A phenylalanine, exposed on a strand of the target's surface, is the landmark of this site. Around it lie other strand residues with greasy side chains, and loops that offer polar groups and bare backbone. The target is a CUB domain-containing protein from the parasitic fluke Paragonimus, and the binder is a nanobody, a single antibody domain that reaches out with three loops, CDR1 to CDR3. Every structure and every outcome told here was computed by a model; none was measured at the bench.

Target sequence: MHFSPVVKAQAECNNGVIASTSPITYPSIGNYPPNAFCNWRMEVAAGLRVKTTFSSVSIEPSTTPYNDFLLVFDGPTCTSAILAKITGSASPVVTSSDNNTSLMFISNGATQLTGFTASFASSKL

Starting nanobody: QVQLVESGGGLVQPGGSLRLSCAASGITIFDSLLGWYRQAPGKQRELVARSFLFLPPTYADSVKGRFTISRDNDKSTVYLQMNSLKPEDTAVYYCNIKSTGSSWSSYYESWGQGTQVTVSS

Co-folded model of the target and the binder:
Amino acid sequence: MHFSPVVKAQAECNNGVIASTSPITYPSIGNYPPNAFCNWRMEVAAGLRVKTTFSSVSIEPSTTPYNDFLLVFDGPTCTSAILAKITGSASPVVTSSDNNTSLMFISNGATQLTGFTASFASSKL
Amino acid sequence: QVQLVESGGGLVQPGGSLRLSCAASGITIFDSLLGWYRQAPGKQRELVARSFLFLPPTYADSVKGRFTISRDNDKSTVYLQMNSLKPEDTAVYYCNIKSTGSSWSSYYESWGQGTQVTVSS
């Protein structure tokens, strides 16, 4: 008899809309897990943009197709345009076109590193 | 309730092909992270293929060029086309879907029951 368990994992991510200017550090301790699927959405006041900066980036470097990577979306969902795809130690500065940005981190089952810190600020056009 | 049902496994000779299917119910696959995993006896389950949105799929090094993950969003079905099969590909193959919902405020992970693939002469 095979069981098909549904595993619902609550992690340091997937927590809905974040309106704080506090940095996100993922993971908070140690290395990111294998086979991760993590999302963050940031929203600032209407009429402002979200400026995102990254520090302490340590994500398994790879080329297309990427193994582990962090996506930055220009909007509140993964159907929004992709502004950046981050691997290795790349630390871009990314500004959204409107008042929402979202992040998505995906990892495979191989190498796990220490992740990233993302800082957010409101920015005028 | 989310359910994933794999099919298409079986016994095949080296060099042969199989197409695995994973029918999903109770979940939207368009914006989900779709994966095929496999587990051989005595080994840990390993990621074989992964697909997300319109990004190029990723594959384990051992299957690159031989396996292709695909999907039919209208049928909520994930596929794995396996060509040039080798005895080393013998394993139970599992479909996996990870979803955060449209609000990004919840996380669901679902596994199928698995389908056996056996490659032997």

Numbering is sequential along each chain as shown, not an antibody scheme. The landmark is target Phe37. In the starting model, binder Leu33 (CDR1), Phe52 (CDR2), and Lys98, Thr100 and Tyr107 (CDR3) all packed against it. Arg50 (CDR2) hydrogen-bonded through its side chain to the backbone of target Tyr66, Asn67 and Ser107. Leu55 lay on target Phe69, and Trp104 spread over Asn39, Trp40, Phe73 and their neighbors.

The first candidate carried three CDR3 replacements, S99T/T100I/S106G. Ser99 had only grazed target Phe37, and Ser106 had only grazed Asn14; Thr100 packed on Asn14, Phe37 and Asn39 and hydrogen-bonded to Asn39. In this variant, the interaction with the target was predicted to be weakened. Ile100 still packed on Phe37 and Asn39 but had lost the hydrogen bond, which a purely hydrocarbon side chain cannot make; that probably contributed.

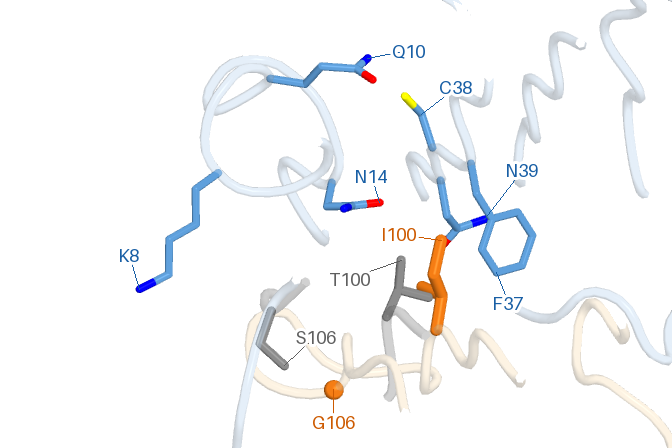
T100I and S106G near target Asn14, Phe37 and Asn39, with old side chains in gray, new ones in orange and target residues in blue. Each close-up shows one of several predicted models, with close polar atoms joined by dashes; the text counts only contacts that most of the models share.

The next candidate, again built on the starting design, paired T100I with W104G. Trp104 covered a broad patch from Asn39 to Met104, and its backbone hydrogen-bonded to the backbone of Gly16. The interaction made by the T100I/W104G variant was predicted to lose strength against the running best. Gly104 merely grazed Asn15, Gly16 and Asn39, and framework residues Tyr37 and Leu47 lost their contacts with Asn35 and Asn108. Losing the large aromatic surface was a likely cost, though the pair cannot be separated.

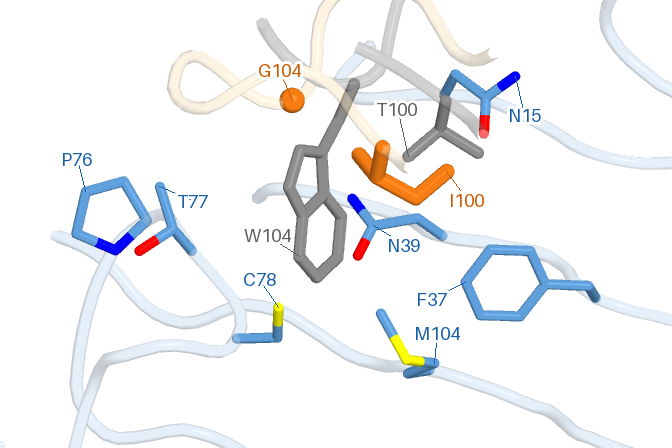
W104G and T100I beside target Phe37, Asn39, Thr77, Cys78 and Met104.

S99T/S106G kept Thr100 in place and altered only two CDR3 serines with slight contacts, to Phe37 and Asn14. S99T/S106G — predicted call: worse. Thr99 sat against Phe37 much as serine had, and Gly106 had no lasting partner. So small a change in contacts does not explain the result.

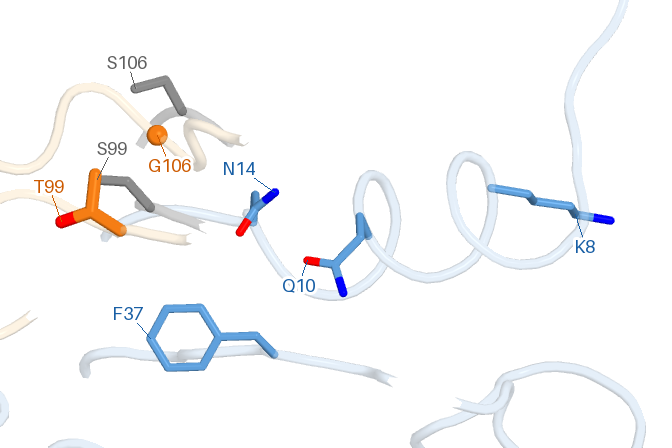
S106G and S99T near target Asn14 and Phe37.

L55E/T100W/E109W reached across two loops. Leu55 (CDR2) packed on target Phe69, Thr100 held Asn14, Phe37 and Asn39, and Glu109, late in CDR3, brushed Pro5 and Val7. In this variant, the interaction with the target was predicted to be greatly weakened, and the model found no dependable placement for the new side chains. A negative charge facing Phe69 was probably unfavorable, but the tryptophans may have contributed too.

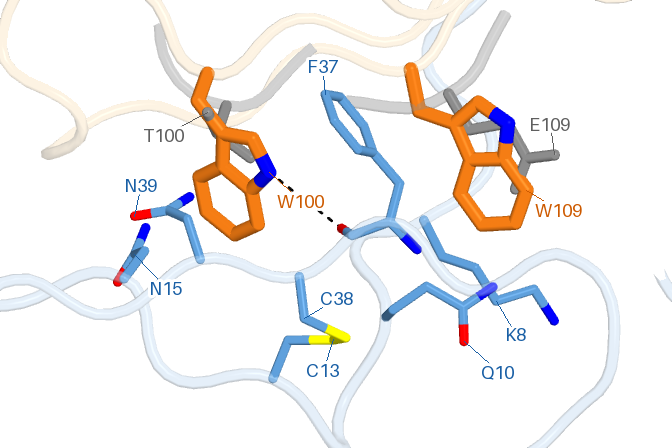
T100W and E109W near target Phe37, Cys38 and Asn39.

F52L/Y107E altered two aromatic residues. Phe52, in CDR2, packed on Phe37, Cys78, Met104 and Ile106; Tyr107, in CDR3, lay on Ala9 and Phe37. The F52L/Y107E interaction was predicted to lose a great deal of strength against the running best, with neither new residue reliably placed. Glutamate would bring charge to the greasy face of Phe37, a plausible cause, though the smaller Leu52 was changed at the same time.

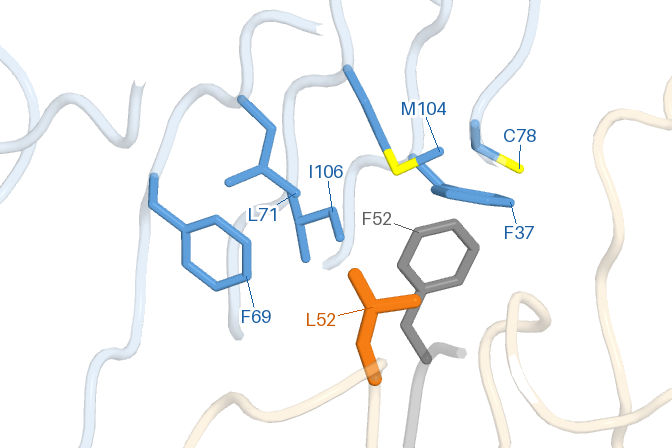
F52L beside target Phe37, Leu71, Cys78, Met104 and Ile106.

P56R/T58S/S106L worked mostly at the far end of CDR2, where Pro56 packed on target Thr64 and Thr58 grazed Pro65 and Tyr66; Ser106 had its slight touch on Asn14. P56R/T58S/S106L — predicted call: worse. Ser58 now packed on Tyr66 and Trp104 gained Arg41, but Arg56 and Leu106 found no lasting partner and Tyr107 came away from Phe37. Those lost contacts probably outweighed the gains.

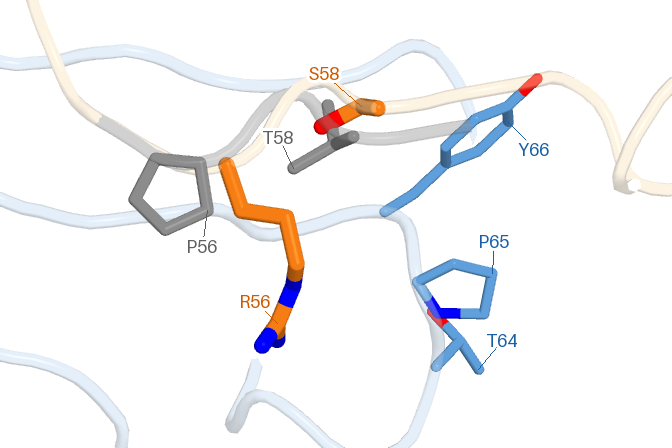
T58S and P56R near target Thr64, Pro65 and Tyr66.

F54D/S99T/S103D came next, still on the starting design. Phe54, in CDR2, had no lasting target contact; Ser99 grazed Phe37, and Ser103 grazed Gly16. In this variant, the interaction with the target was predicted to be strengthened, and all three replacements were carried forward in the new best design so far. The new residues touched the target no more than the old ones had, while unchanged Phe52 gained Leu71. An aspartate may suit position 54 better than a phenylalanine without a partner, but no single replacement can be credited.

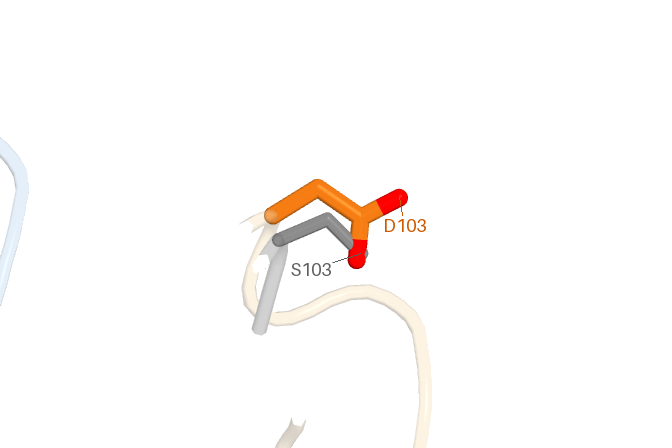
S103D in CDR3, with no target residue close enough to be drawn.

On this new base, L33K/R50L changed Leu33, which packed on Phe37 and Ile106, and Arg50, which also packed on Ile106 while hydrogen-bonding to the backbone of Tyr66, Asn67 and Ser107. The L33K/R50L interaction was predicted to fall far short of the running best, without a trustworthy pose. Lysine would set a charge among hydrophobic residues, and leucine cannot make arginine's hydrogen bonds; either could have done the harm.

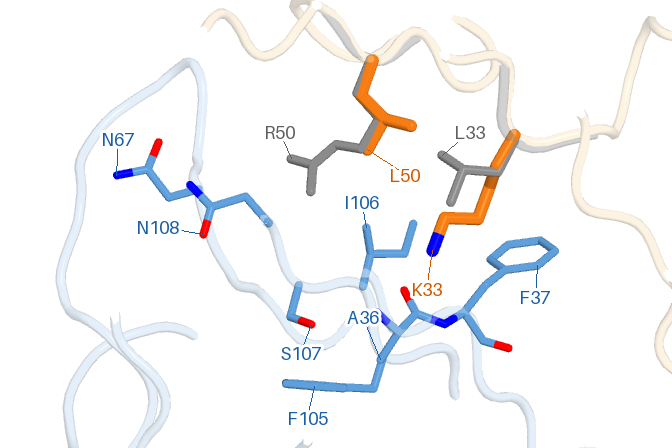
L33K and R50L, laid onto the earlier design's pose, near target Phe37, Asn67, Ile106 and Ser107.

P57V/T58I/T100D touched both CDR2 and CDR3. Pro57 grazed Pro65, Thr58 packed on Tyr66, and Thr100 packed on Phe37 and Asn39. P57V/T58I/T100D — predicted call: much worse. Ile58 kept Tyr66, but Val57 had no steady contact and Asp100 only skimmed Asn39. Phe52 also lost Phe37 and Leu71. A charged aspartate is a poor substitute for threonine's packing on Phe37, which may be part of the reason.

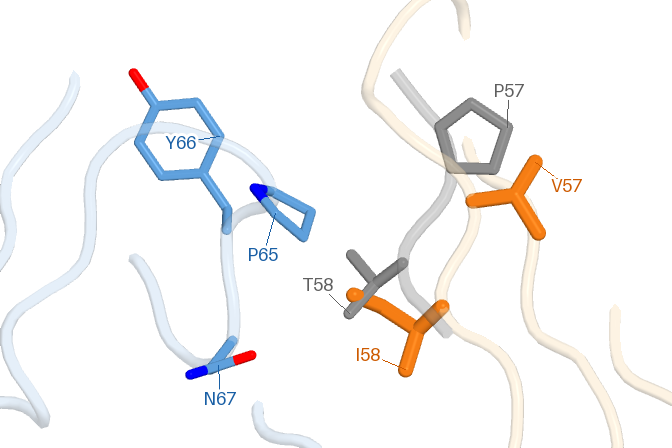
T58I and P57V near target Pro65, Tyr66 and Asn67.

R50I/F52Y/D103E changed Arg50, with its backbone hydrogen bonds; Phe52, buried among Phe37, Leu71, Cys78, Met104 and Ile106; and Asp103, which grazed Gly16. In this variant, the interaction with the target was predicted to be severely weakened, and none of the three was placed with assurance. Isoleucine has no polar group to replace arginine's hydrogen bonds, a likely factor.

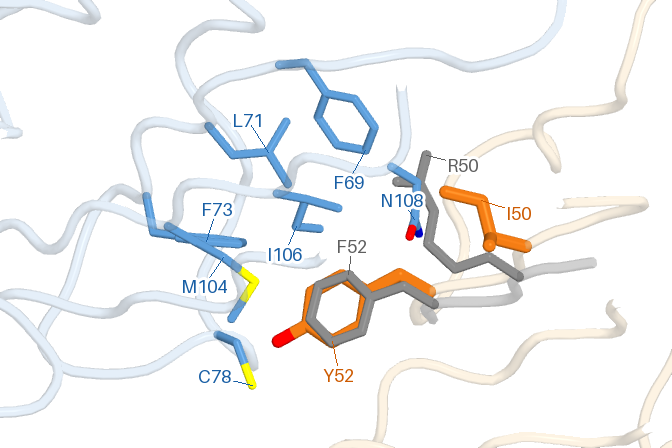
F52Y and R50I beside target Leu71, Cys78, Met104, Ile106 and Asn108.

R50G/L55I removed the side chain of Arg50 altogether and exchanged Leu55, on Phe69, for its isomer. The R50G/L55I interaction was predicted to lose much of its strength against the running best, again with no secure pose. Since isoleucine is as greasy as leucine, the missing arginine is the likelier culprit, though this pair does not prove it.

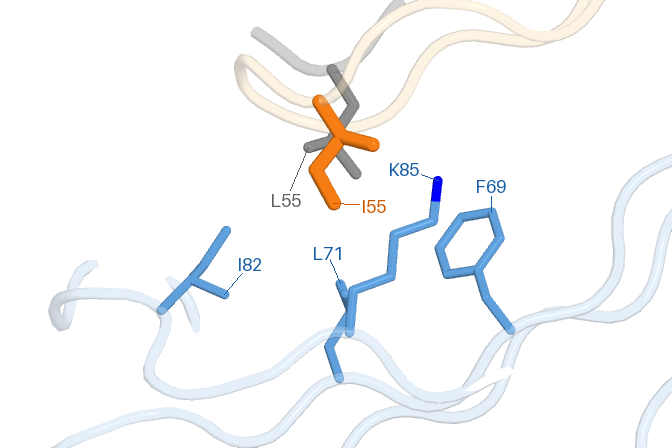
L55I near target Phe69, Leu71, Ile82 and Lys85.

L55T/Y107D put smaller, more polar residues at Leu55, on Phe69, and at Tyr107, which now packed on Asn14 and Phe37. L55T/Y107D — predicted call: much worse. The model could not settle either residue. Both replacements gave up hydrophobic surface facing a phenylalanine, which probably hurt.

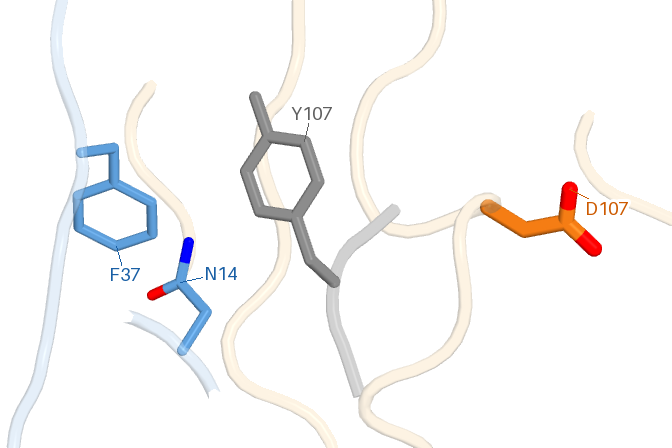
Y107D, laid onto the earlier design's pose, near target Asn14 and Phe37.

L33I/S105Y made a conservative change at Leu33, against Phe37 and Ile106, and a bulky one at Ser105, which grazed Asn14 and Gly16. In this variant, the interaction with the target was predicted to be much weakened, with neither residue firmly positioned. Isoleucine matches leucine in size and greasiness, so the contacts offer no clear explanation.

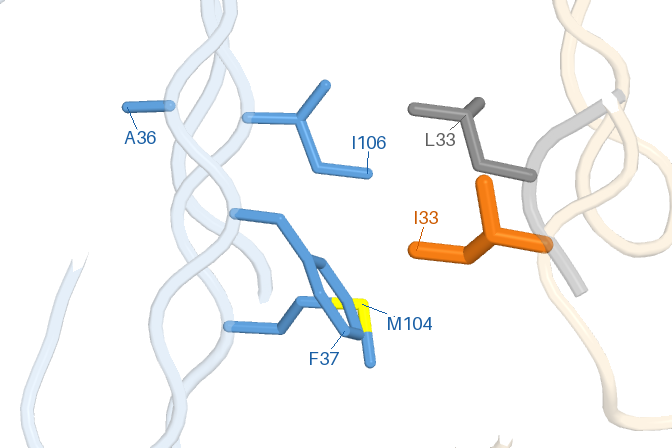
L33I beside target Phe37, Met104 and Ile106.

R50G/F52L/K98F combined the loss of Arg50's hydrogen bonds with a smaller residue at Phe52 and an aromatic one at Lys98, which packed on Phe37. The R50G/F52L/K98F interaction was predicted to be far weaker than the running best, and no convincing pose emerged. Glycine offers no side chain to hydrogen-bond, a probable contributor among three.

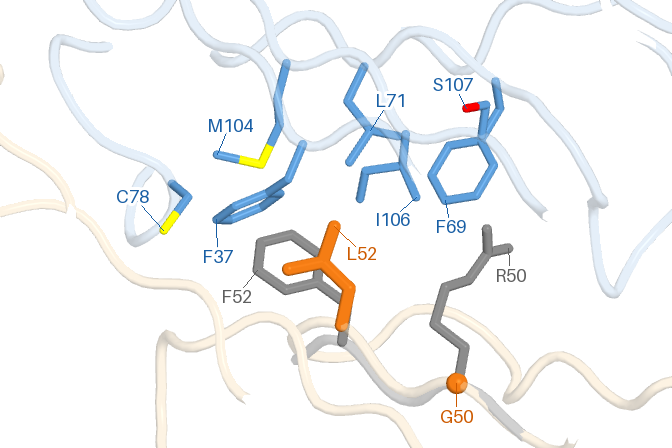
F52L and R50G, laid onto the earlier design's pose, near target Phe37, Leu71, Met104, Ile106 and Ser107.

L33Y/T99Y/Y107T changed Leu33, on Phe37 and Ile106; Thr99, which skimmed Phe37; and Tyr107, on Asn14 and Phe37. L33Y/T99Y/Y107T — predicted call: much worse. Yet Tyr33 kept its packing and added a hydrogen bond to Asn108, and Thr107 hydrogen-bonded to Asn14 and to the backbone of Phe37. Against this, Tyr37 lost Asn35, Leu47 lost Asn108, and Arg50 lost its bond to Tyr66. The new bonds evidently did not compensate in the model.

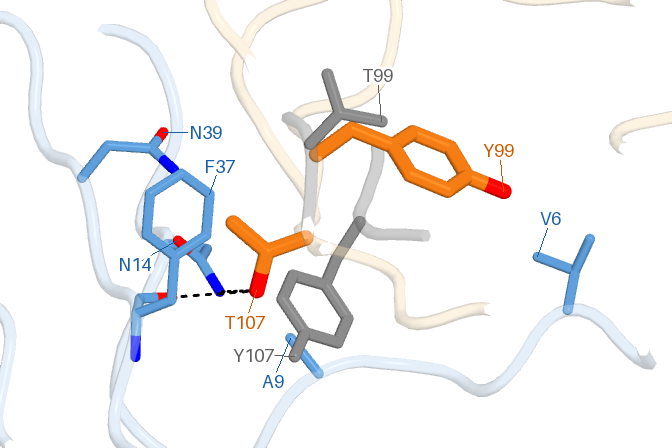
Y107T and T99Y near target Asn14, Phe37 and Asn39.

W104G/S106G returned to two CDR3 positions, now on the improved base. Trp104 packed on a patch including Asn39, Trp40, Cys78 and Met104, while Ser106 had no lasting contact. In this variant, the interaction with the target was predicted to be strengthened, and both glycines were carried forward. The tryptophan's packing was gone, but the backbones of Gly104 and Gly106 hydrogen-bonded to those of Gly16 and Asn14. Without side chains in the way, the loop may have approached more closely.

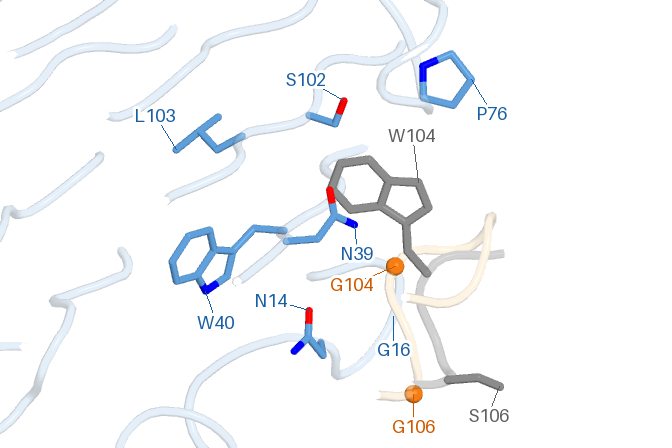
W104G and S106G near target Asn14, Gly16, Asn39 and Trp40.

That candidate was the overall best, predicted to be far better than the starting design. It carried F54D, S99T, S103D, W104G and S106G.

Final nanobody: QVQLVESGGGLVQPGGSLRLSCAASGITIFDSLLGWYRQAPGKQRELVARSFLDLPPTYADSVKGRFTISRDNDKSTVYLQMNSLKPEDTAVYYCNIKTTGSDGSGYYESWGQGTQVTVSS

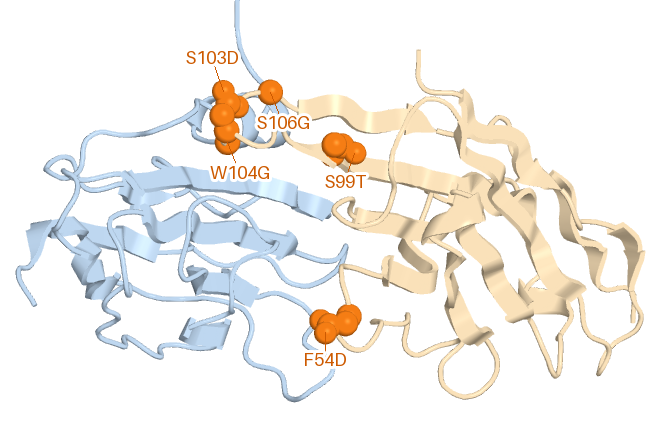
The whole final complex, with the target in pale blue, the binder in pale orange and the side chains that differ from the start as orange spheres.

What the predictions favored was a hydrophobic core around Phe37 with polar anchoring at its edge. Leu33, Phe52 and Leu55 supplied the greasy surface, and every replacement tried at them, even a close relative, belonged to a much weaker candidate. Arg50 supplied hydrogen bonds to target backbone; leucine, isoleucine and glycine there all fared badly. Tyr107 called for an aromatic side chain, as glutamate, aspartate and threonine all accompanied large losses. Thr100 was best left alone, and Pro56 was better kept than exchanged for arginine. Near Asn14 and Gly16, glycines at 104 and 106 served well together, yet each had appeared earlier in a weaker candidate, so their value seems to depend on context. Aspartate was acceptable at 54, away from the target. The things to avoid were charge against the phenylalanines and any loss of arginine at 50. Because replacements always came in groups, these remain leanings about single positions, not proofs.